Student: The target is the core-binding domain of the tyrosine recombinase XerC from Vibrio parahaemolyticus: NSLQKPLERFYEFLRSEKGLSLHTQRNYKQQLETMAQHLAEMGLKDWSQVDAGWVRQLAGKGMREGMKASSLATRLSSLRSFFDFLI

The starting binder is a nanobody: EVQLVESGGGLVKPGGSLRLSCAASGFSVSDYTMAWFRQAPGKEREFVSAINILGNTGYARSVKGRFTISRDNAKNSLYLQMNSLRAEDTAVYYCAANKGLGIGRDPSKYDYWGQGTLVTVSS

Co-folded model of the target and the binder:
Amino acid sequence: NSLQKPLERFYEFLRSEKGLSLHTQRNYKQQLETMAQHLAEMGLKDWSQVDAGWVRQLAGKGMREGMKASSLATRLSSLRSFFDFLI
Amino acid sequence: EVQLVESGGGLVKPGGSLRLSCAASGFSVSDYTMAWFRQAPGKEREFVSAINILGNTGYARSVKGRFTISRDNAKNSLYLQMNSLRAEDTAVYYCAANKGLGIGRDPSKYDYWGQGTLVTVSS
Repeated sequence: NSLQKPLERFYEFLRSEKGLSLHTQRNYKQQLETMAQHLAEMGLKDWSQVDAGWVRQLAGKGMREGMKASSLATRLSSLRSFFDFLI
Repeated sequence: EVQLVESGGGLVKPGGSLRLSCAASGFSVSDYTMAWFRQAPGKEREFVSAINILGNTGYARSVKGRFTISRDNAKNSLYLQMNSLRAEDTAVYYCAANKGLGIGRDPSKYDYWGQGTLVTVSS
């Protein structure tokens, strides 16, 4: 799907050009795949459709579902790293 | 209701510096991807730099290391610090905005544009 192709390029980038641990790479992948599924369920086809409102709602949802602060921080870091790659 | 107004363009000698400003109204610059594009005579509009709501910055290869994008949320403004200017930097510079996170370089994805400010780099 159109959300997955940019993710696959990002994962390849993480493996070959950025010095992140395998642990971090796995955590980022897990978070980004979850976020991609949420976008697909909303009918979104392109990461460019993600906006400030969605980011705030994602953070709010995580808190309501009891995510640890460290897990939410990892989710936001994965998003930040991915959009840094895309920009 | 949305406005972007550029300023700070002018004539400068090669090697010089300029700082461009873009005052935004009708939205918060912290909630939008903000970008600078430029267009030289007879050429298509090209990407210069962008900053997204997460604080990520991107630069065209031709300006990386010489130009710095920044924003000031209190003044609701976008800036482009241009150092080590070259004749090839001569262009009209445009401020642009879009709600999305995942765009930076494609001008067709930006919904809002300023009028442009002319930068001329000449001896």

How does it sit?

Tutor: All structures here are modelled, and all outcomes are predicted from them rather than measured. Numbering is sequential along each chain. In the binder's CDR1, Asp31 touches target Ala52 and forms a salt bridge with Arg56. In CDR2, Ile53 meets target Ala52, Leu54 lies against the target's helical Leu79, Arg80 and Phe83, and binder Ala50, Asn52 and Asn56 gather around target Ile87. In CDR3, Leu101 makes a backbone-to-backbone hydrogen bond with target Val50, Ile103 touches target Ser48, and Arg105 bonds to target Ile87's backbone.

Student: What does Asn56→Arg/Gly102→His do?

Tutor: Predicted binding is greatly reduced. Asn56 hydrogen-bonds to target Asp84's backbone, while Gly102 grazes target Trp47, Ser48 and Phe83. The mutant has no reliable placement, perhaps because one of the larger side chains fits poorly.

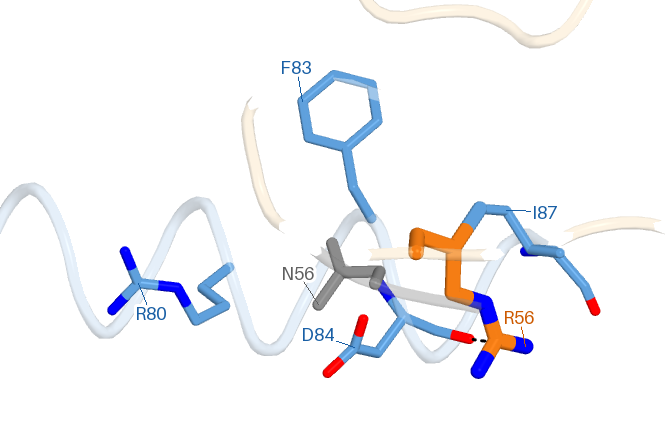
Asn56→Arg near target Asp84 and Ile87, with the old side chain gray, the new one orange and target residues blue. Each close-up shows one of several predicted models, with close polar atoms joined by dashes; the text goes by what most predictions agree on, which may be fewer bonds.

Student: And Asn52→Ser?

Tutor: It ranks far lower. Asn52 rests on target Ile87, and with serine the model finds no convincing pose. The shorter side chain may leave that contact unsupported.

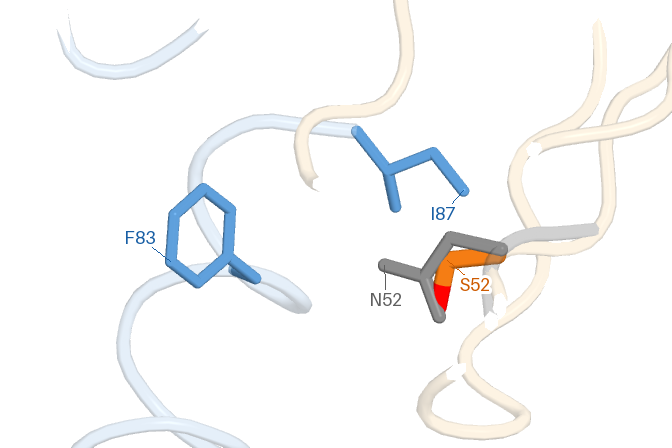
Asn52→Ser, overlaid on the earlier pose, beside target Phe83 and Ile87.

Student: What about Leu101→Val/Gly102→Ser?

Tutor: Predicted binding is improved, making this the incumbent, the design that subsequent swaps build on. Valine keeps leucine's backbone bond and packing against target Val50 and Phe83, and adds Asp51. Serine settles against target Ser48. Elsewhere, binder Ile53 gains target Val55, while Arg105 loses its bond. Closer packing may explain the gain, but neither swap is isolated.

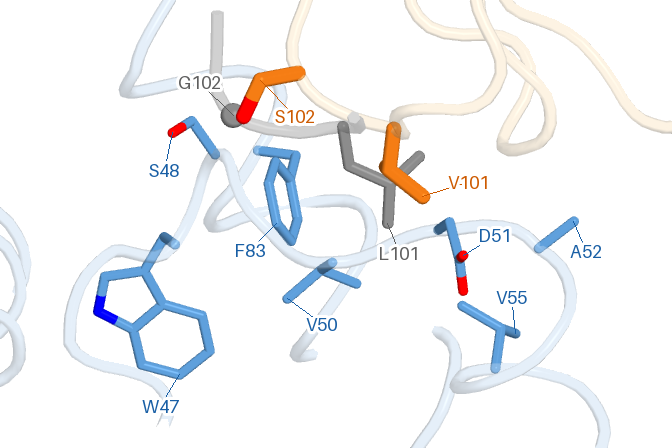
Leu101→Val/Gly102→Ser with target Ser48, Val50, Asp51 and Phe83.

Student: How does Leu54→Gly/Lys99→Arg fare?

Tutor: The calculation strongly disfavors it and cannot place it reliably. Lys99, in CDR3, only brushes target Asp51 and Ala52, so losing leucine's packing on the target helix is a plausible cause.

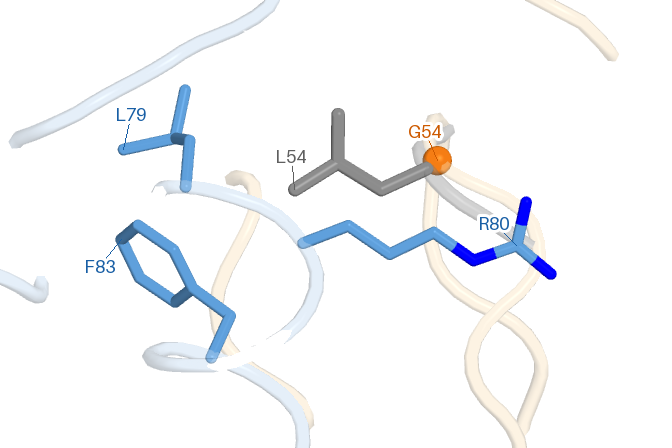
Leu54→Gly, overlaid on the earlier pose, with target Leu79, Arg80 and Phe83.

Student: And Val101→Lys/Ile103→Trp?

Tutor: This is expected to be a much weaker binder, with no settled pose. Lysine brings charge to valine's largely nonpolar contact, and tryptophan adds bulk where Ile103 now meets target Ile87. Either could interfere.

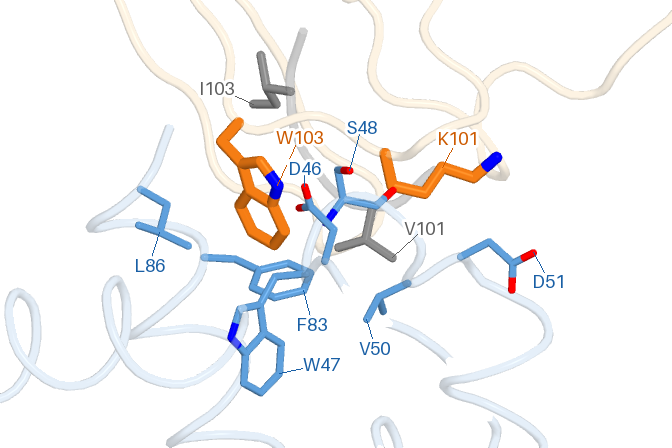
Val101→Lys/Ile103→Trp near target Ser48, Val50, Phe83 and Leu86.

Student: What happens with Asn56→Lys/Lys99→Phe?

Tutor: It ranks far below the incumbent. Asn56 now bonds to target Arg80's backbone and touches Phe83 and Asp84. Lysine may not reproduce that compact polar fit, though the pose is uncertain and the swap at 99 could contribute.

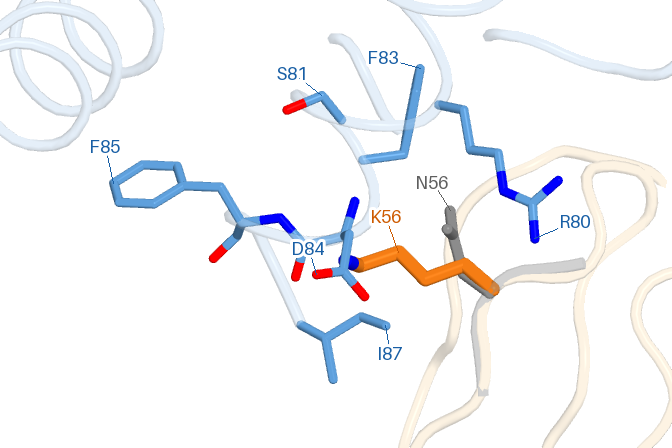
Asn56→Lys, overlaid on the earlier pose, near target Arg80, Phe83 and Asp84.

Student: Leu54→Ser/Val101→Ile?

Tutor: Predicted binding drops sharply, and no dependable pose emerges. Small, polar serine probably cannot replace leucine against the target helix, while isoleucine might crowd the backbone bond to target Val50.

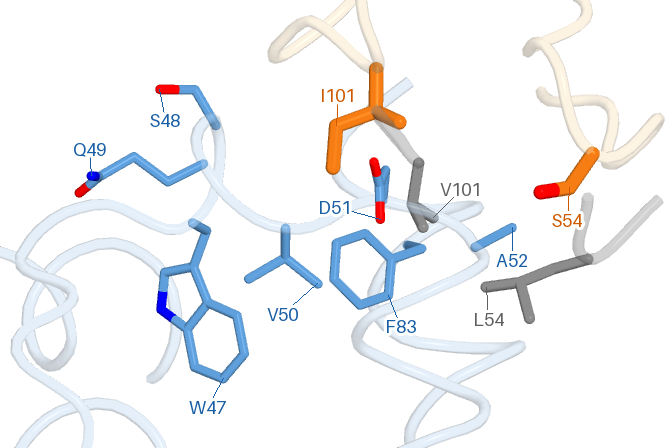
Leu54→Ser/Val101→Ile with target Val50, Asp51 and Phe83.

Student: What of Leu54→Tyr/Lys99→Tyr?

Tutor: The pair is expected to hurt badly. Tyrosines replace both a well-packed leucine and a peripheral lysine. Without a trustworthy pose, the contacts cannot say which matters.

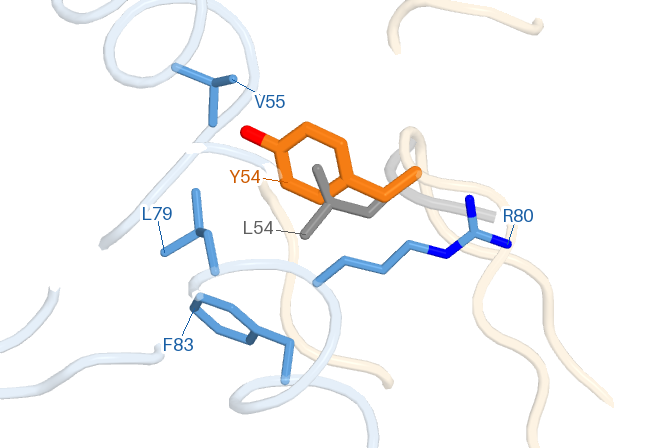
Leu54→Tyr, overlaid on the earlier pose, with target Val55, Leu79, Arg80 and Phe83.

Student: And Asn56→Tyr/Ser102→Ala?

Tutor: It is heavily disfavored, and its placement is unresolved. Tyrosine removes the amide beside target Arg80's backbone, and alanine removes the hydroxyl near target Ser48. Either loss could count, as could the ring's bulk.

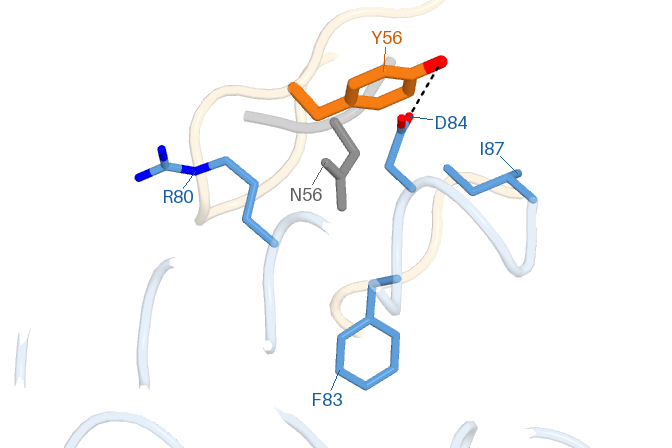
Asn56→Tyr near target Arg80, Phe83, Asp84 and Ile87.

Student: What does Gly58→Asp do?

Tutor: Predicted binding is greatly improved, and this mutant becomes the incumbent. Glycine in CDR2 hardly reaches target Ile87, whereas aspartate packs against it. The gain belongs to this swap, though that contact may not explain its size. Replacing flexible glycine might also steady the loop.

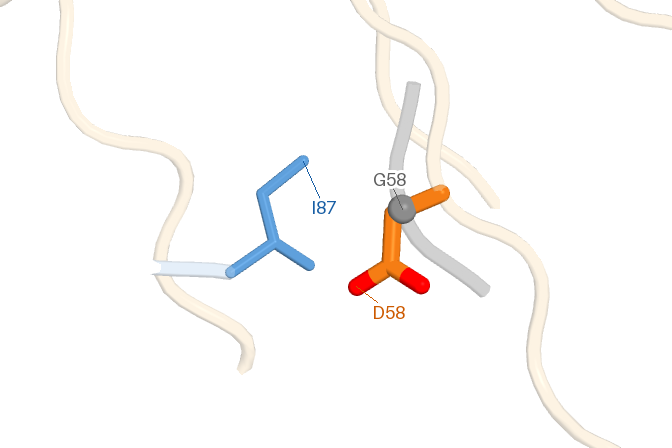
Gly58→Asp beside target Ile87.

Student: How about Lys99→Arg/Val101→Leu?

Tutor: It ranks lower. Arginine gains a salt bridge with target Asp51, and leucine keeps valine's contacts while adding target Val55. The contacts don't explain the decline, so a busier interface need not be a better one.

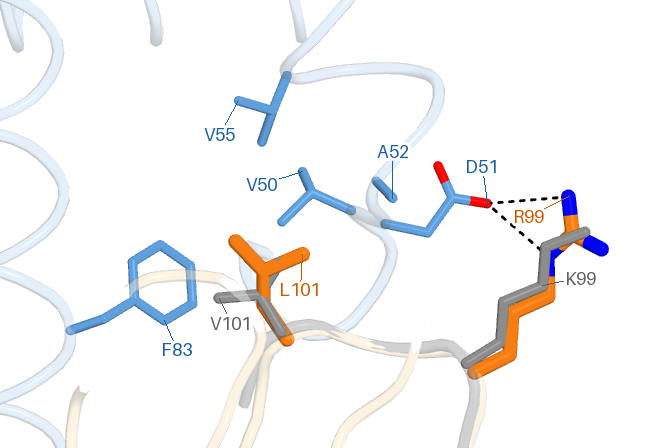
Lys99→Arg/Val101→Leu with target Val50, Asp51, Val55 and Phe83.

Student: And Leu54→Phe/Ser102→Leu?

Tutor: This is expected to be a stronger binder, and both swaps carry forward. Phenylalanine keeps target Leu79, Arg80 and Phe83 and also reaches Val55. Leu102 retains target Ser48 and adds Phe83 and Leu86. Binder Asn56 loses its bond to target Arg80, but fuller coverage of the hydrophobic surface seems to outweigh that.

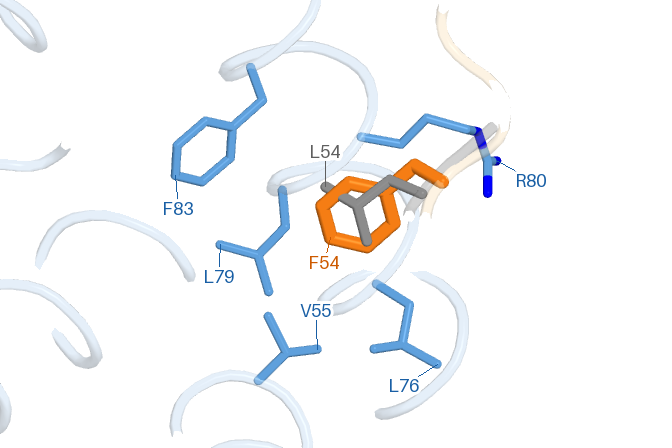
Leu54→Phe with target Val55, Leu79, Arg80 and Phe83.

Student: What about Phe54→Asp/Val101→Met?

Tutor: The calculation strongly disfavors it and yields no clear pose. Aspartate puts a charge where the ring covers nonpolar side chains, which is probably costly. The longer methionine may also disturb valine's fit against target Val50.

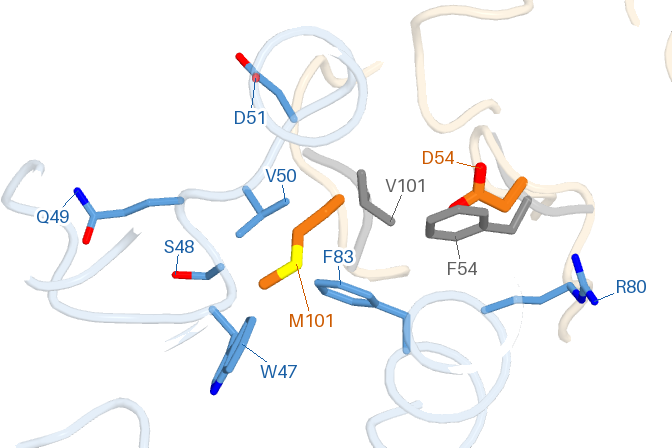
Phe54→Asp/Val101→Met, overlaid on the earlier pose, with target Val50, Arg80 and Phe83.

Student: Asp31→Phe/Phe54→Glu?

Tutor: Predicted binding is much reduced, with no credible placement. The binder gives up both its salt bridge to target Arg56 and its ring against the helix, where glutamate is probably too polar.

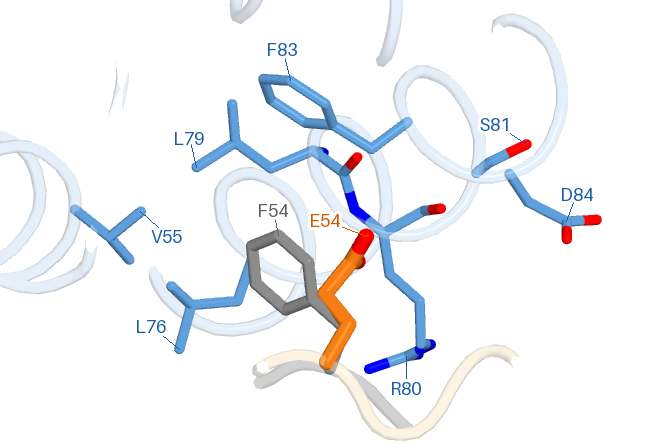
Phe54→Glu, overlaid on the earlier pose, near target Val55, Leu79, Arg80 and Phe83.

Student: And Asp31→Leu alone?

Tutor: Predicted binding is essentially unchanged, so the incumbent stays. Leucine still touches target Ala52 but cannot pair with Arg56. That salt bridge appears dispensable, at least when leucine takes over.

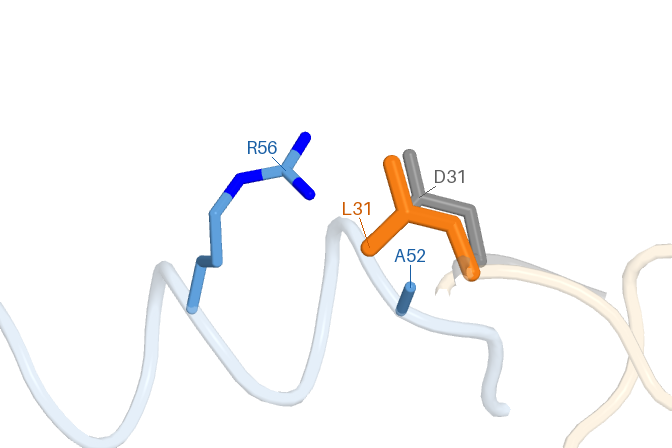
Asp31→Leu beside target Ala52 and Arg56.

Student: How does Phe54→Leu/Lys109→Tyr fare?

Tutor: It ranks far lower and has no secure pose. Leucine offers less surface than the ring, yet earlier incumbents accommodate it, and Lys109 in CDR3 makes no lasting target contact. The contacts leave so large a drop unexplained.

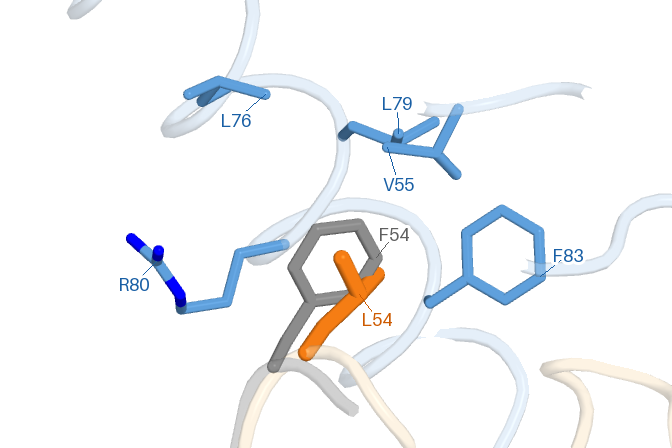
Phe54→Leu with target Val55, Leu79, Arg80 and Phe83.

Student: What of Asn52→Leu/Lys99→Arg?

Tutor: This pair is expected to hurt greatly, leaving the pose undetermined. Asn52 now only skims target Phe83, and Lys99 remains peripheral. Since another Arg99 mutant keeps its pose and serine at 52 is also disfavored, Asn52 may help shape CDR2.

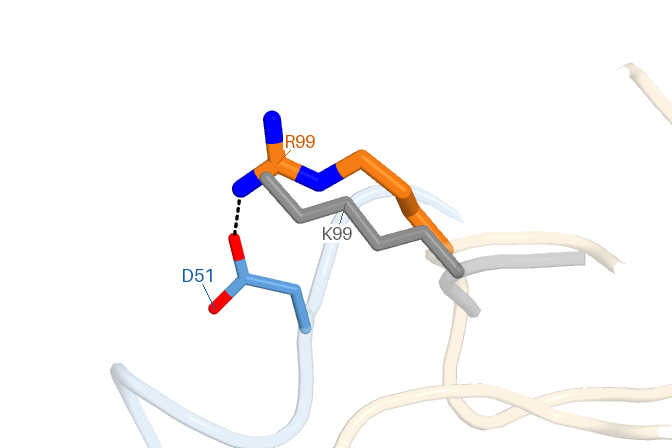
Lys99→Arg beside target Asp51.

Student: And Phe54→Leu/Val101→Thr?

Tutor: It is expected to be a weaker binder. Threonine adds a hydrogen bond to target Val50's backbone, and binder Asn56 regains its bond to target Arg80. However, binder positions 53 and 54 lose target Val55, and position 101 loses target Asp51. The added bonds apparently don't repay the lost packing.

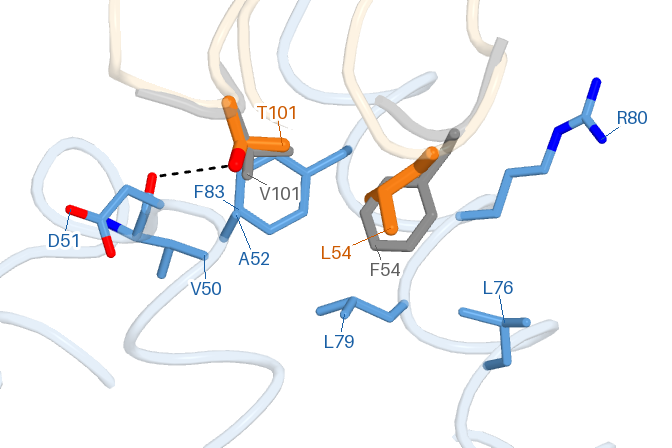
Phe54→Leu/Val101→Thr with target Val50, Asp51, Leu79 and Phe83.

Student: Which design ranks highest overall?

Tutor: The one carrying Leu54→Phe/Gly58→Asp/Leu101→Val/Gly102→Leu, which ranks far above the start and has a confidently predicted interface: EVQLVESGGGLVKPGGSLRLSCAASGFSVSDYTMAWFRQAPGKEREFVSAINIFGNTDYARSVKGRFTISRDNAKNSLYLQMNSLRAEDTAVYYCAANKGVLIGRDPSKYDYWGQGTLVTVSS

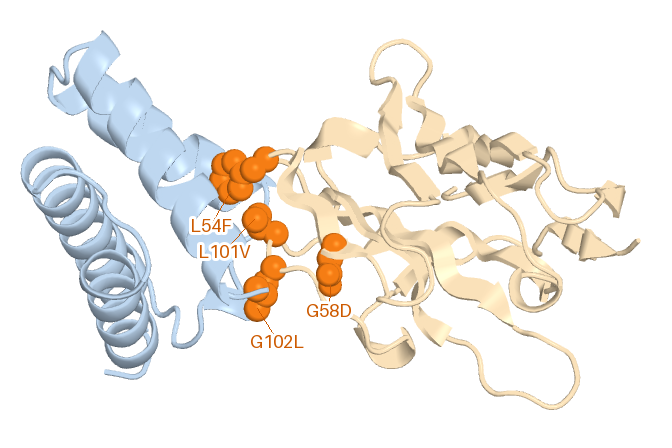
The final complex, with the target pale blue, the binder pale orange and side chains that differ from the start as orange spheres.

Student: So what does this target want from a binder?

Tutor: The predictions favor hydrophobic coverage of target Phe83 and nearby Val50, Val55, Leu79 and Leu86. The binder supplies it with phenylalanine at 54, leucine at 102 and compact valine at 101, whose backbone bonds to target Val50. These preferences come from paired swaps, so individual credit is uncertain. The clearest single gain is aspartate at 58, against target Ile87.

They also favor keeping the binder's small, polar Asn52 and Asn56, the latter bonded to target Asp84's backbone in the final design. Binder Ile53 and Ile103 add nonpolar packing, while position 31 accepts aspartate or leucine.

Mutants with tiny, polar or charged residues at 54, longer side chains at 101 or bulky ones at 56 all rank lower, so the predictions argue against those choices, and against trading nonpolar packing for extra hydrogen bonds.